# Substitutions in a minibinder against an E2 ubiquitin-conjugating enzyme

A methionine in a surface loop marks the binding site on the target, a eukaryotic E2 ubiquitin-conjugating enzyme. Nearby lie a helical isoleucine and a second loop carrying aspartate, tryptophan and proline. The starting design is a 65-residue minibinder that meets this surface with its second and third helices.

Target sequence: MSTSVPQKALSKIATNRLHKELKEWENNPPAGFKHRPTDNLQRWIIEVSGAPGTLYANEQFQLQVDFPEHYPMEAPQVIFIHNPPFHPHVYSNGHICLDILYDSWSPAMTVSSICISILSMLSSSTVKMRPPDNDRYVRNCRNGRSPKDTRWWFHDDKV

Starting binder sequence: MKEIEKLIKEAYKIIRKSKDYPKLKRRFEQFLPLLASSDESEEEIYEEIQQAKKYFEEKVRKENQ

Predicted structure:
Amino acid sequence: MSTSVPQKALSKIATNRLHKELKEWENNPPAGFKHRPTDNLQRWIIEVSGAPGTLYANEQFQLQVDFPEHYPMEAPQVIFIHNPPFHPHVYSNGHICLDILYDSWSPAMTVSSICISILSMLSSSTVKMRPPDNDRYVRNCRNGRSPKDTRWWFHDDKV
Amino acid sequence: MKEIEKLIKEAYKIIRKSKDYPKLKRRFEQFLPLLASSDESEEEIYEEIQQAKKYFEEKVRKENQ
Repeated sequence: MSTSVPQKALSKIATNRLHKELKEWENNPPAGFKHRPTDNLQRWIIEVSGAPGTLYANEQFQLQVDFPEHYPMEAPQVIFIHNPPFHPHVYSNGHICLDILYDSWSPAMTVSSICISILSMLSSSTVKMRPPDNDRYVRNCRNGRSPKDTRWWFHDDKV
Repeated sequence: MKEIEKLIKEAYKIIRKSKDYPKLKRRFEQFLPLLASSDESEEEIYEEIQQAKKYFEEKVRKENQ
């Protein structure tokens, strides 16, 4: 169901970085995550297992990670696909409101660190609900706007 | 060595032109120590900084559209 994102070829820096990250995942995959092999290096599909003792225990989710040409200078696009978890920072279209994916991105971050942060976000919740502005946000995205073109207007992006 | 330093200065000149100057400056400053602590050769480091410079040039170019 996910959209087909036009892909620009990865830069040399992005390719080298992704090969290093793939090797790291093969040697020491983060607990609770499984990378599903694809024929496209620029798109990772990652299975996420909800942590025991949380609202998401025994639940599975899928993340889609799309790498831009200039990764890691630019953050990858990370969304939940198919059945996104109900969470105050996860929209029904799978978009994730987490600052490290946008303005707080650092080139020192990896796919593994992103995944761990997302699981931490899920695990800390005491409620299963959509963000209060879900319907308005999803409508605006349907007007043809890319997740990368969306400005996060809640408290961090008003300047 | 001086070529890398010159390239870093050129990148900062481009970043200063951006409407997103504080964010781009912060990211570049976070990027540079990763290269310094890596086992990459000087030639590889030069290429990585050059790619970062291209990213900044594209960012500024898009802002002018």

All structures and binding changes described here are computed, not measured in the laboratory. Each candidate is built on the best design so far, called the current lead, and compared with it.

## R27L/F56P/E58K

Binder R27, in helix 2, hydrogen-bonds to the backbone of target M73, Y102 and W105 and lies against W105 and P107. In helix 3, binder F56 contacts target M73, and binder E58 hydrogen-bonds to target H70 near the like-charged E69. The R27L/F56P/E58K variant is predicted to be a far weaker binder than the starting design.

No reliable binding geometry emerges. Leucine cannot supply arginine's hydrogen bonds and proline may disrupt helix 3, but the individual effects cannot be separated.

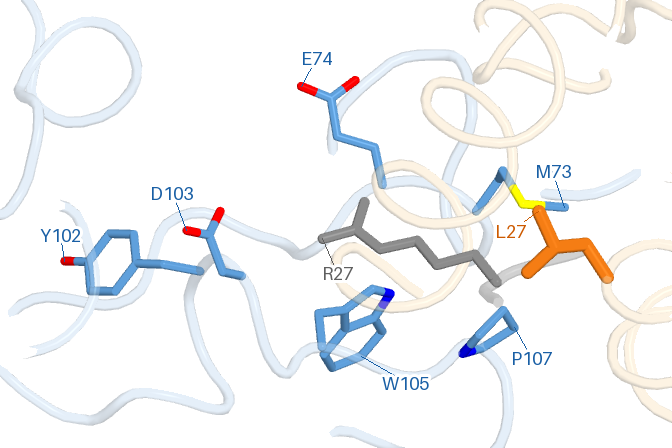
R27L is overlaid on the earlier pose near target M73, Y102, W105 and P107, with the old side chain gray, the new one orange and target residues blue. The close-ups each come from a single predicted structure, whose polar contacts are dashed; only those that persist from model to model count as bonds in the text.

## R27K/E47R/K62H

Lysine replaces the backbone-binding R27, alongside changes at binder E47, which grazes target K12, and binder K62, which has no consistent partner. When R27K/E47R/K62H is applied, contact with the target is expected to weaken sharply.

The binder's placement becomes uncertain. Lysine keeps the positive charge but lacks arginine's flat, hydrogen-bonding guanidinium group, suggesting that charge alone is insufficient, although the other substitutions may contribute.

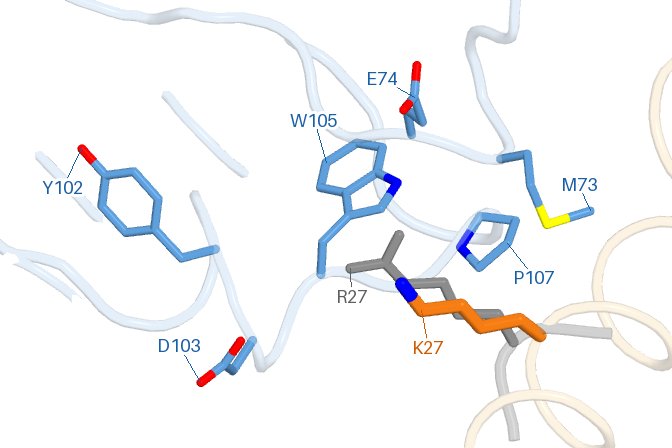
R27K is shown with target M73, Y102, W105 and P107.

## E29T/Q30V

In helix 2, binder E29 makes no lasting target contact, while Q30 hydrogen-bonds to target S106 and rests on P107. In the E29T/Q30V variant, predicted recognition of the target is improved, and this candidate becomes the current lead.

Binder V30 sits against target P107 and A108, while T29 remains uninvolved. The pose shifts: binder R27 gains packing against target M73, binder E48 and Y55 gain hydrogen bonds to target N16 and E74, respectively, and binder E58 loses its bond to target H70. Valine plausibly suits the small nonpolar patch, though its effect is not isolated from E29T.

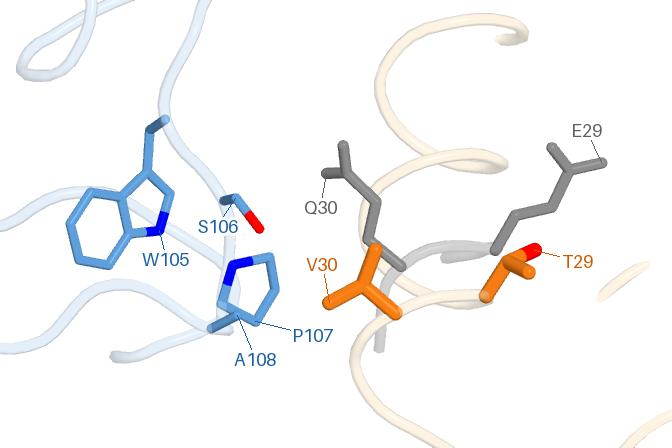
Q30V and E29T are shown with target W105, S106, P107 and A108.

## F31P/E40M

Binder F31, in helix 2, nestles among target I13, P72, M73 and P107, and binder loop residue E40 forms a salt bridge with target K20. The modelled effect of F31P/E40M is a large drop in affinity.

No dependable complex is obtained. Proline removes a central aromatic ring and probably distorts the helix, while methionine cannot keep the salt bridge.

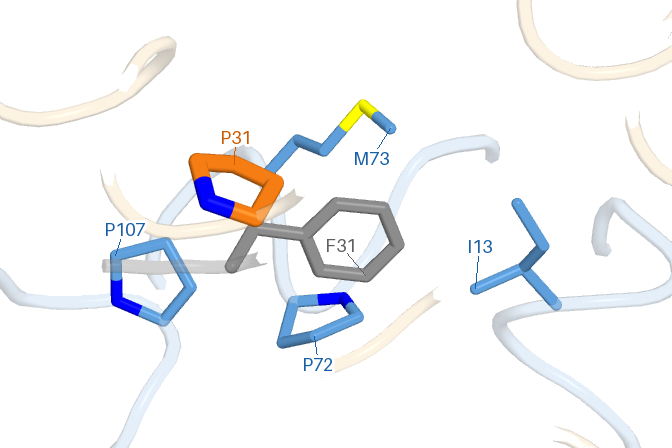
F31P is shown with target I13, P72, M73 and P107.

## K23N/V30F

In helix 2, binder K23 forms a salt bridge with target D103, and binder V30 covers target P107 and A108. Following K23N/V30F, the binder is predicted to bind much more weakly.

Binder N23 only brushes target D103 and W105, as binder F30 does target S106 and P107. The hydrogen bond to the target W105 backbone passes from binder R27 to R26, and binder L34 loses target A108. Both the lost charge pair and the bulkier ring may unsettle helix 2.

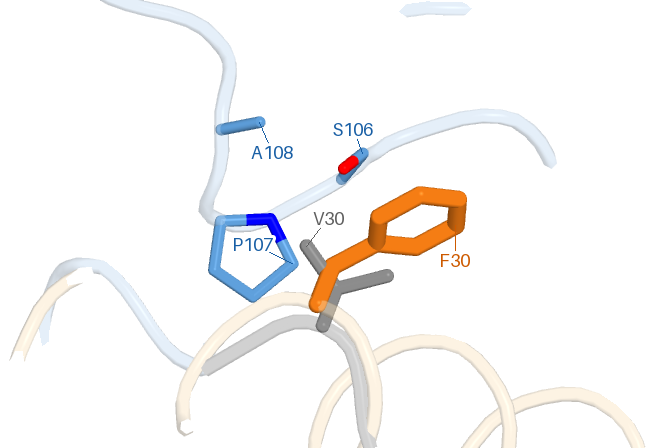
V30F is shown with target S106, P107 and A108.

## R27H/V30F/E58Y

Binder R27 holds the target's loop backbones and V30 contacts target P107 and A108, whereas binder E58 now has no regular partner. Variant R27H/V30F/E58Y behaves computationally as a severely compromised binder.

Its position on the target is unresolved. Histidine is probably too short to reproduce arginine's bonds, and phenylalanine may again fit poorly at position 30.

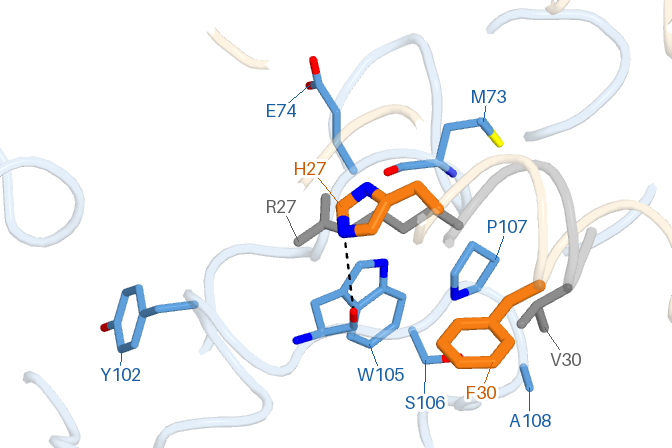
R27H and V30F are shown with target M73, Y102, W105, P107 and A108.

## K23L/E40L

Binder K23 and E40 form salt bridges with target D103 and K20, respectively. The K23L/E40L variant is predicted to be a weaker binder than the current lead.

Binder L23 rests against target D103, binder L40 skims target K12, I13 and N16, and binder E48 loses its hydrogen bond to N16. The likely cost is the exchange of complementary charges for nonpolar side chains, though neither position is tested alone.

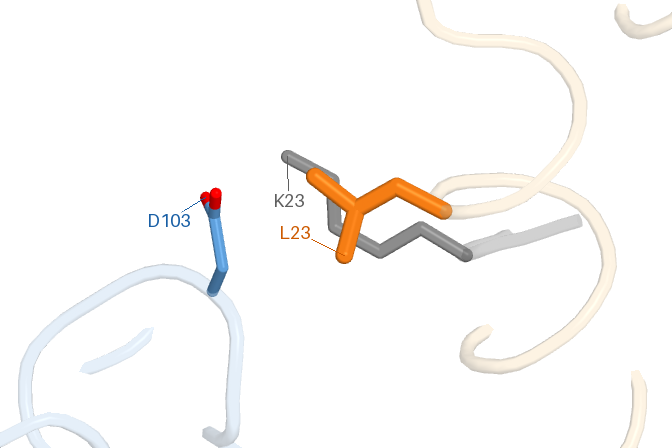
K23L is shown with target D103.

## R27F

Only binder R27 changes here, the residue that bonds to the target backbone while lying against M73, W105 and P107. When R27F is applied, binding is expected to weaken greatly.

No well-defined pose results, and this time the loss belongs to position 27 alone. Phenylalanine offers a flat surface but no side-chain hydrogen-bond donor, suggesting that packing cannot replace arginine's polar contacts.

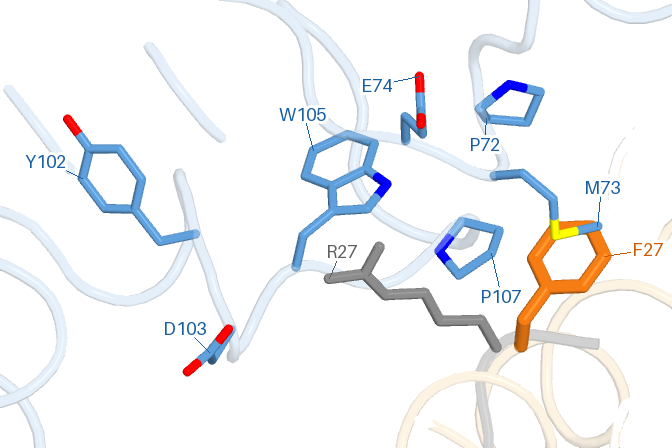
R27F is overlaid on the earlier pose near target M73, Y102, W105 and P107.

## A52L

Binder A52, in helix 3, scarcely reaches target I13 and M73. In the A52L variant, modelled recognition of the target is improved, and the substitution joins E29T/Q30V in the current lead.

Binder L52 now packs against both target residues. The longer aliphatic side chain probably fills space that alanine leaves open, burying more hydrophobic surface while remaining well suited to a helix.

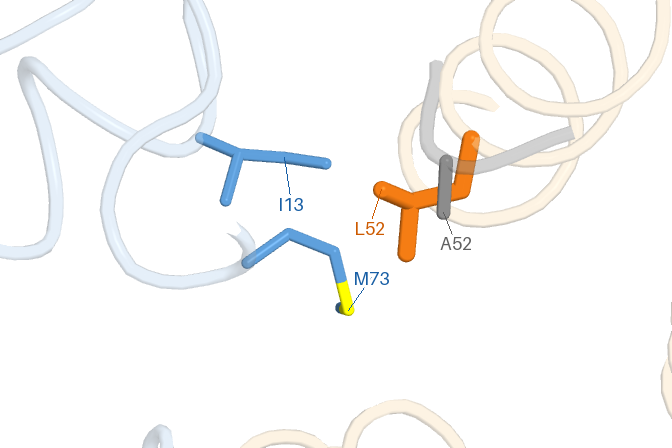
A52L is shown with target I13 and M73.

## R27A/E47A/E48A

Binder R27 engages the target's loops, binder E47 lightly touches target K12, and binder E48 contacts target I13 and hydrogen-bonds to N16. Together, R27A/E47A/E48A lower predicted affinity substantially.

Binder A27 retains only target P107, binder A48 retains only target I13, and A47 has no stable contact. The salt bridge from binder K23 to target D103 also disappears. Given the R27F result, losing arginine is probably the main cost, although the glutamates may matter too.

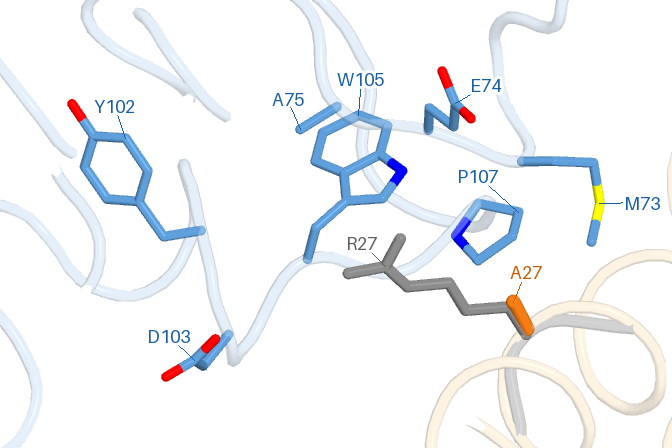
R27A is shown with target M73, Y102, D103, W105 and P107.

## K23L/K25L

Binder K23 pairs with target D103, while binder K25, also in helix 2, makes no persistent target contact. Following K23L/K25L, the binder is expected to bind more weakly.

Binder L23 still touches target D103 but cannot complement its charge, and L25 gains no partner. The lost salt bridge is the simplest explanation, although an indirect effect of K25L remains possible.

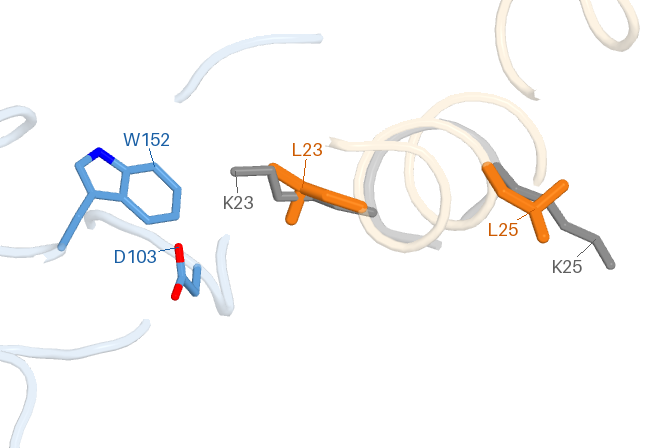
K23L and K25L are shown with target D103 and W152.

## A11S/K23L/E40L

Binder A11, in helix 1, has no regular target contact. Binder K23 pairs with target D103, and in this lead binder E40 hydrogen-bonds to target N16. Variant A11S/K23L/E40L is modelled as a compromised binder.

Binder S11 stays uninvolved, L23 lies against target D103, and L40 hardly reaches target N16. Binder E48 trades its bond to N16 for packing against target K12, while binder L52 and Y55 lose packing against target I13 and M73, respectively. Removing the polar contacts may loosen the hydrophobic center as well.

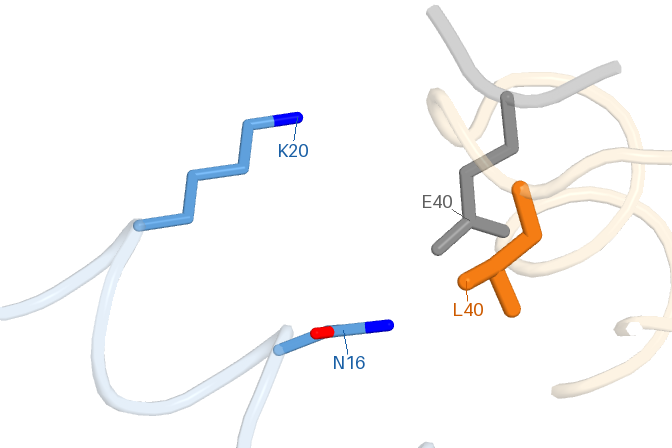
E40L is shown with target N16 and K20.

## L52F

Binder L52 spans target I13 and M73. The L52F variant is predicted to be a weaker binder than the current lead.

Binder F52 contacts the same residues, but binder E48 loses its hydrogen bond to target N16. With alanine also less favorable than leucine, this position appears to prefer intermediate bulk, and the rigid ring may alter how helix 3 sits.

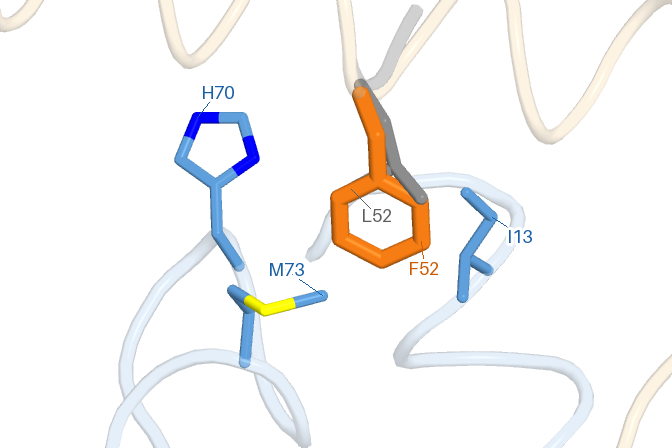
L52F is shown with target I13, H70 and M73.

## R27I

Binder R27 bonds to the backbone of target M73, Y102 and W105 and lies along M73, W105 and P107. When R27I is applied, contact with the target is expected to weaken markedly.

Binder I27 still packs against target M73 and P107, but the hydrogen bonds are gone. Binder K23 and R26 also lose their polar links to target D103, and binder L52 loses target I13. Arginine therefore seems to position neighboring contacts as well as supplying its own.

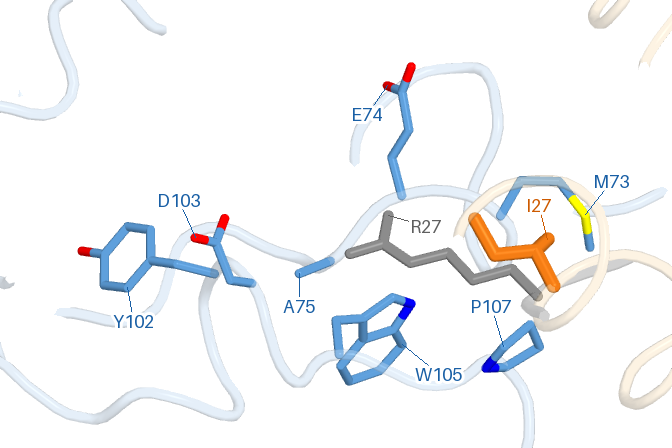
R27I is shown with target M73, Y102, D103, W105 and P107.

## R27P

Proline replaces binder R27, which bridges the target loops carrying M73 and W105. The computed effect of R27P is a steep fall in affinity.

The binder cannot be placed with confidence. Proline lacks arginine's reach and hydrogen-bond donors, and it may additionally kink helix 2.

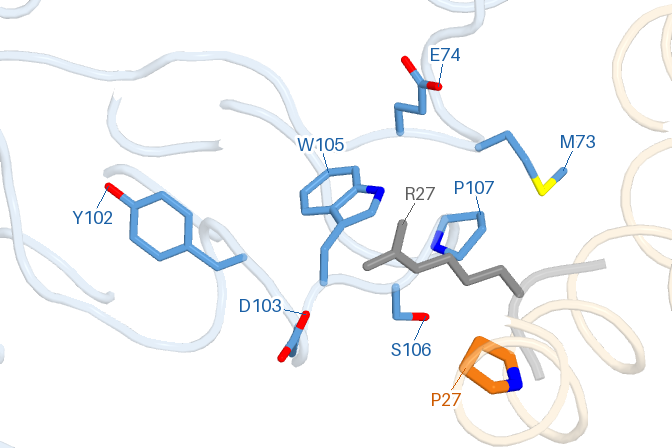
R27P is overlaid on the earlier pose near target M73, Y102, W105 and P107.

## P33A/E48Q/Q51E

Binder P33, in helix 2, has no consistent target partner. In helix 3, binder E48 contacts target I13 and hydrogen-bonds to N16, while binder Q51 only grazes target K12 and I13. Following P33A/E48Q/Q51E, the binder is predicted to bind more strongly, and all three substitutions are retained.

Binder E51 hydrogen-bonds to target S11 and the I13 backbone, and also packs against I13. Binder Q48 keeps the I13 contact without the N16 bond, and A33 remains uninvolved. Glutamate plausibly suits the hydrogen-bond donors near the start of the target helix, and removing proline may steady binder helix 2, but no single substitution can be credited.

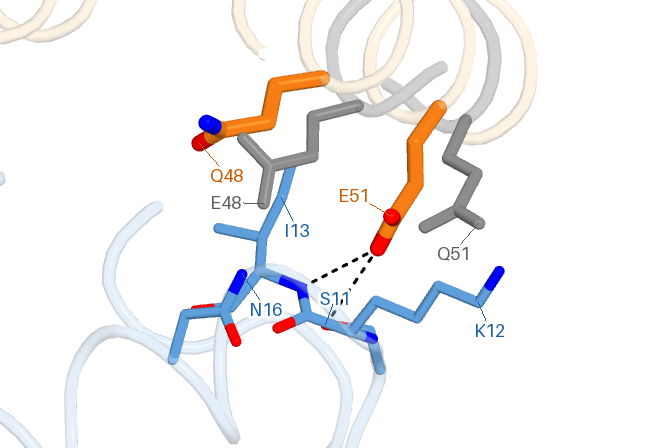
Q51E and E48Q are shown with target S11, K12, I13 and N16.

## E29T/Q30V/P33A/E48Q/Q51E/A52L

The best design overall combines these six substitutions. It has a confidently modelled interface and is predicted to bind far better than the starting design.

Final binder sequence: MKEIEKLIKEAYKIIRKSKDYPKLKRRFTVFLALLASSDESEEEIYEQIQELKKYFEEKVRKENQ

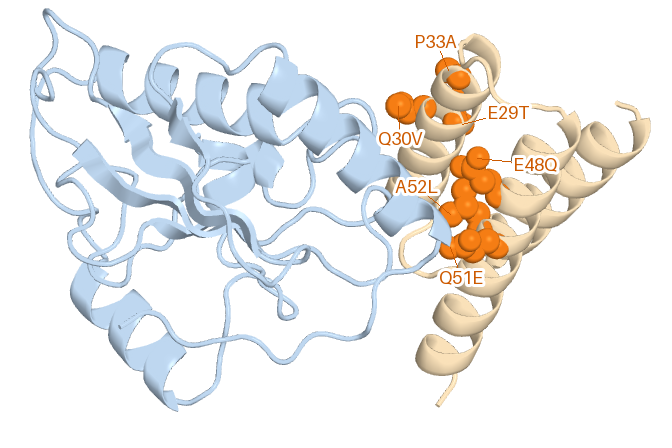
The final complex is shown with the target pale blue, the binder pale orange and the side chains that differ from the start as orange spheres.

Above all, the predictions favor arginine at binder position 27, where it hydrogen-bonds to the backbone of target M73, Y102 and W105. Every candidate lacking it fares far worse. Beside it, the favored interface places hydrophobic binder residues F31, L52, Y55 and F56 around target M73, with F31 and L52 also reaching target I13. Leucine is preferred to alanine or phenylalanine at position 52. A compact valine at binder position 30 covers target P107 and A108, with binder L34 adding to the P107 contact.

Around this center, the predictions favor complementary polar groups: binder K23 and R26 at target D103, binder E40 near target K20, and binder E51 at target S11 and the I13 backbone. These preferences are less certain, because R26 is never varied and the others change only in combination. The changes to avoid are any replacement of R27, proline at helical contact positions, bulky rings at positions 30 and 52, and leucine in place of the charged residues at the rim.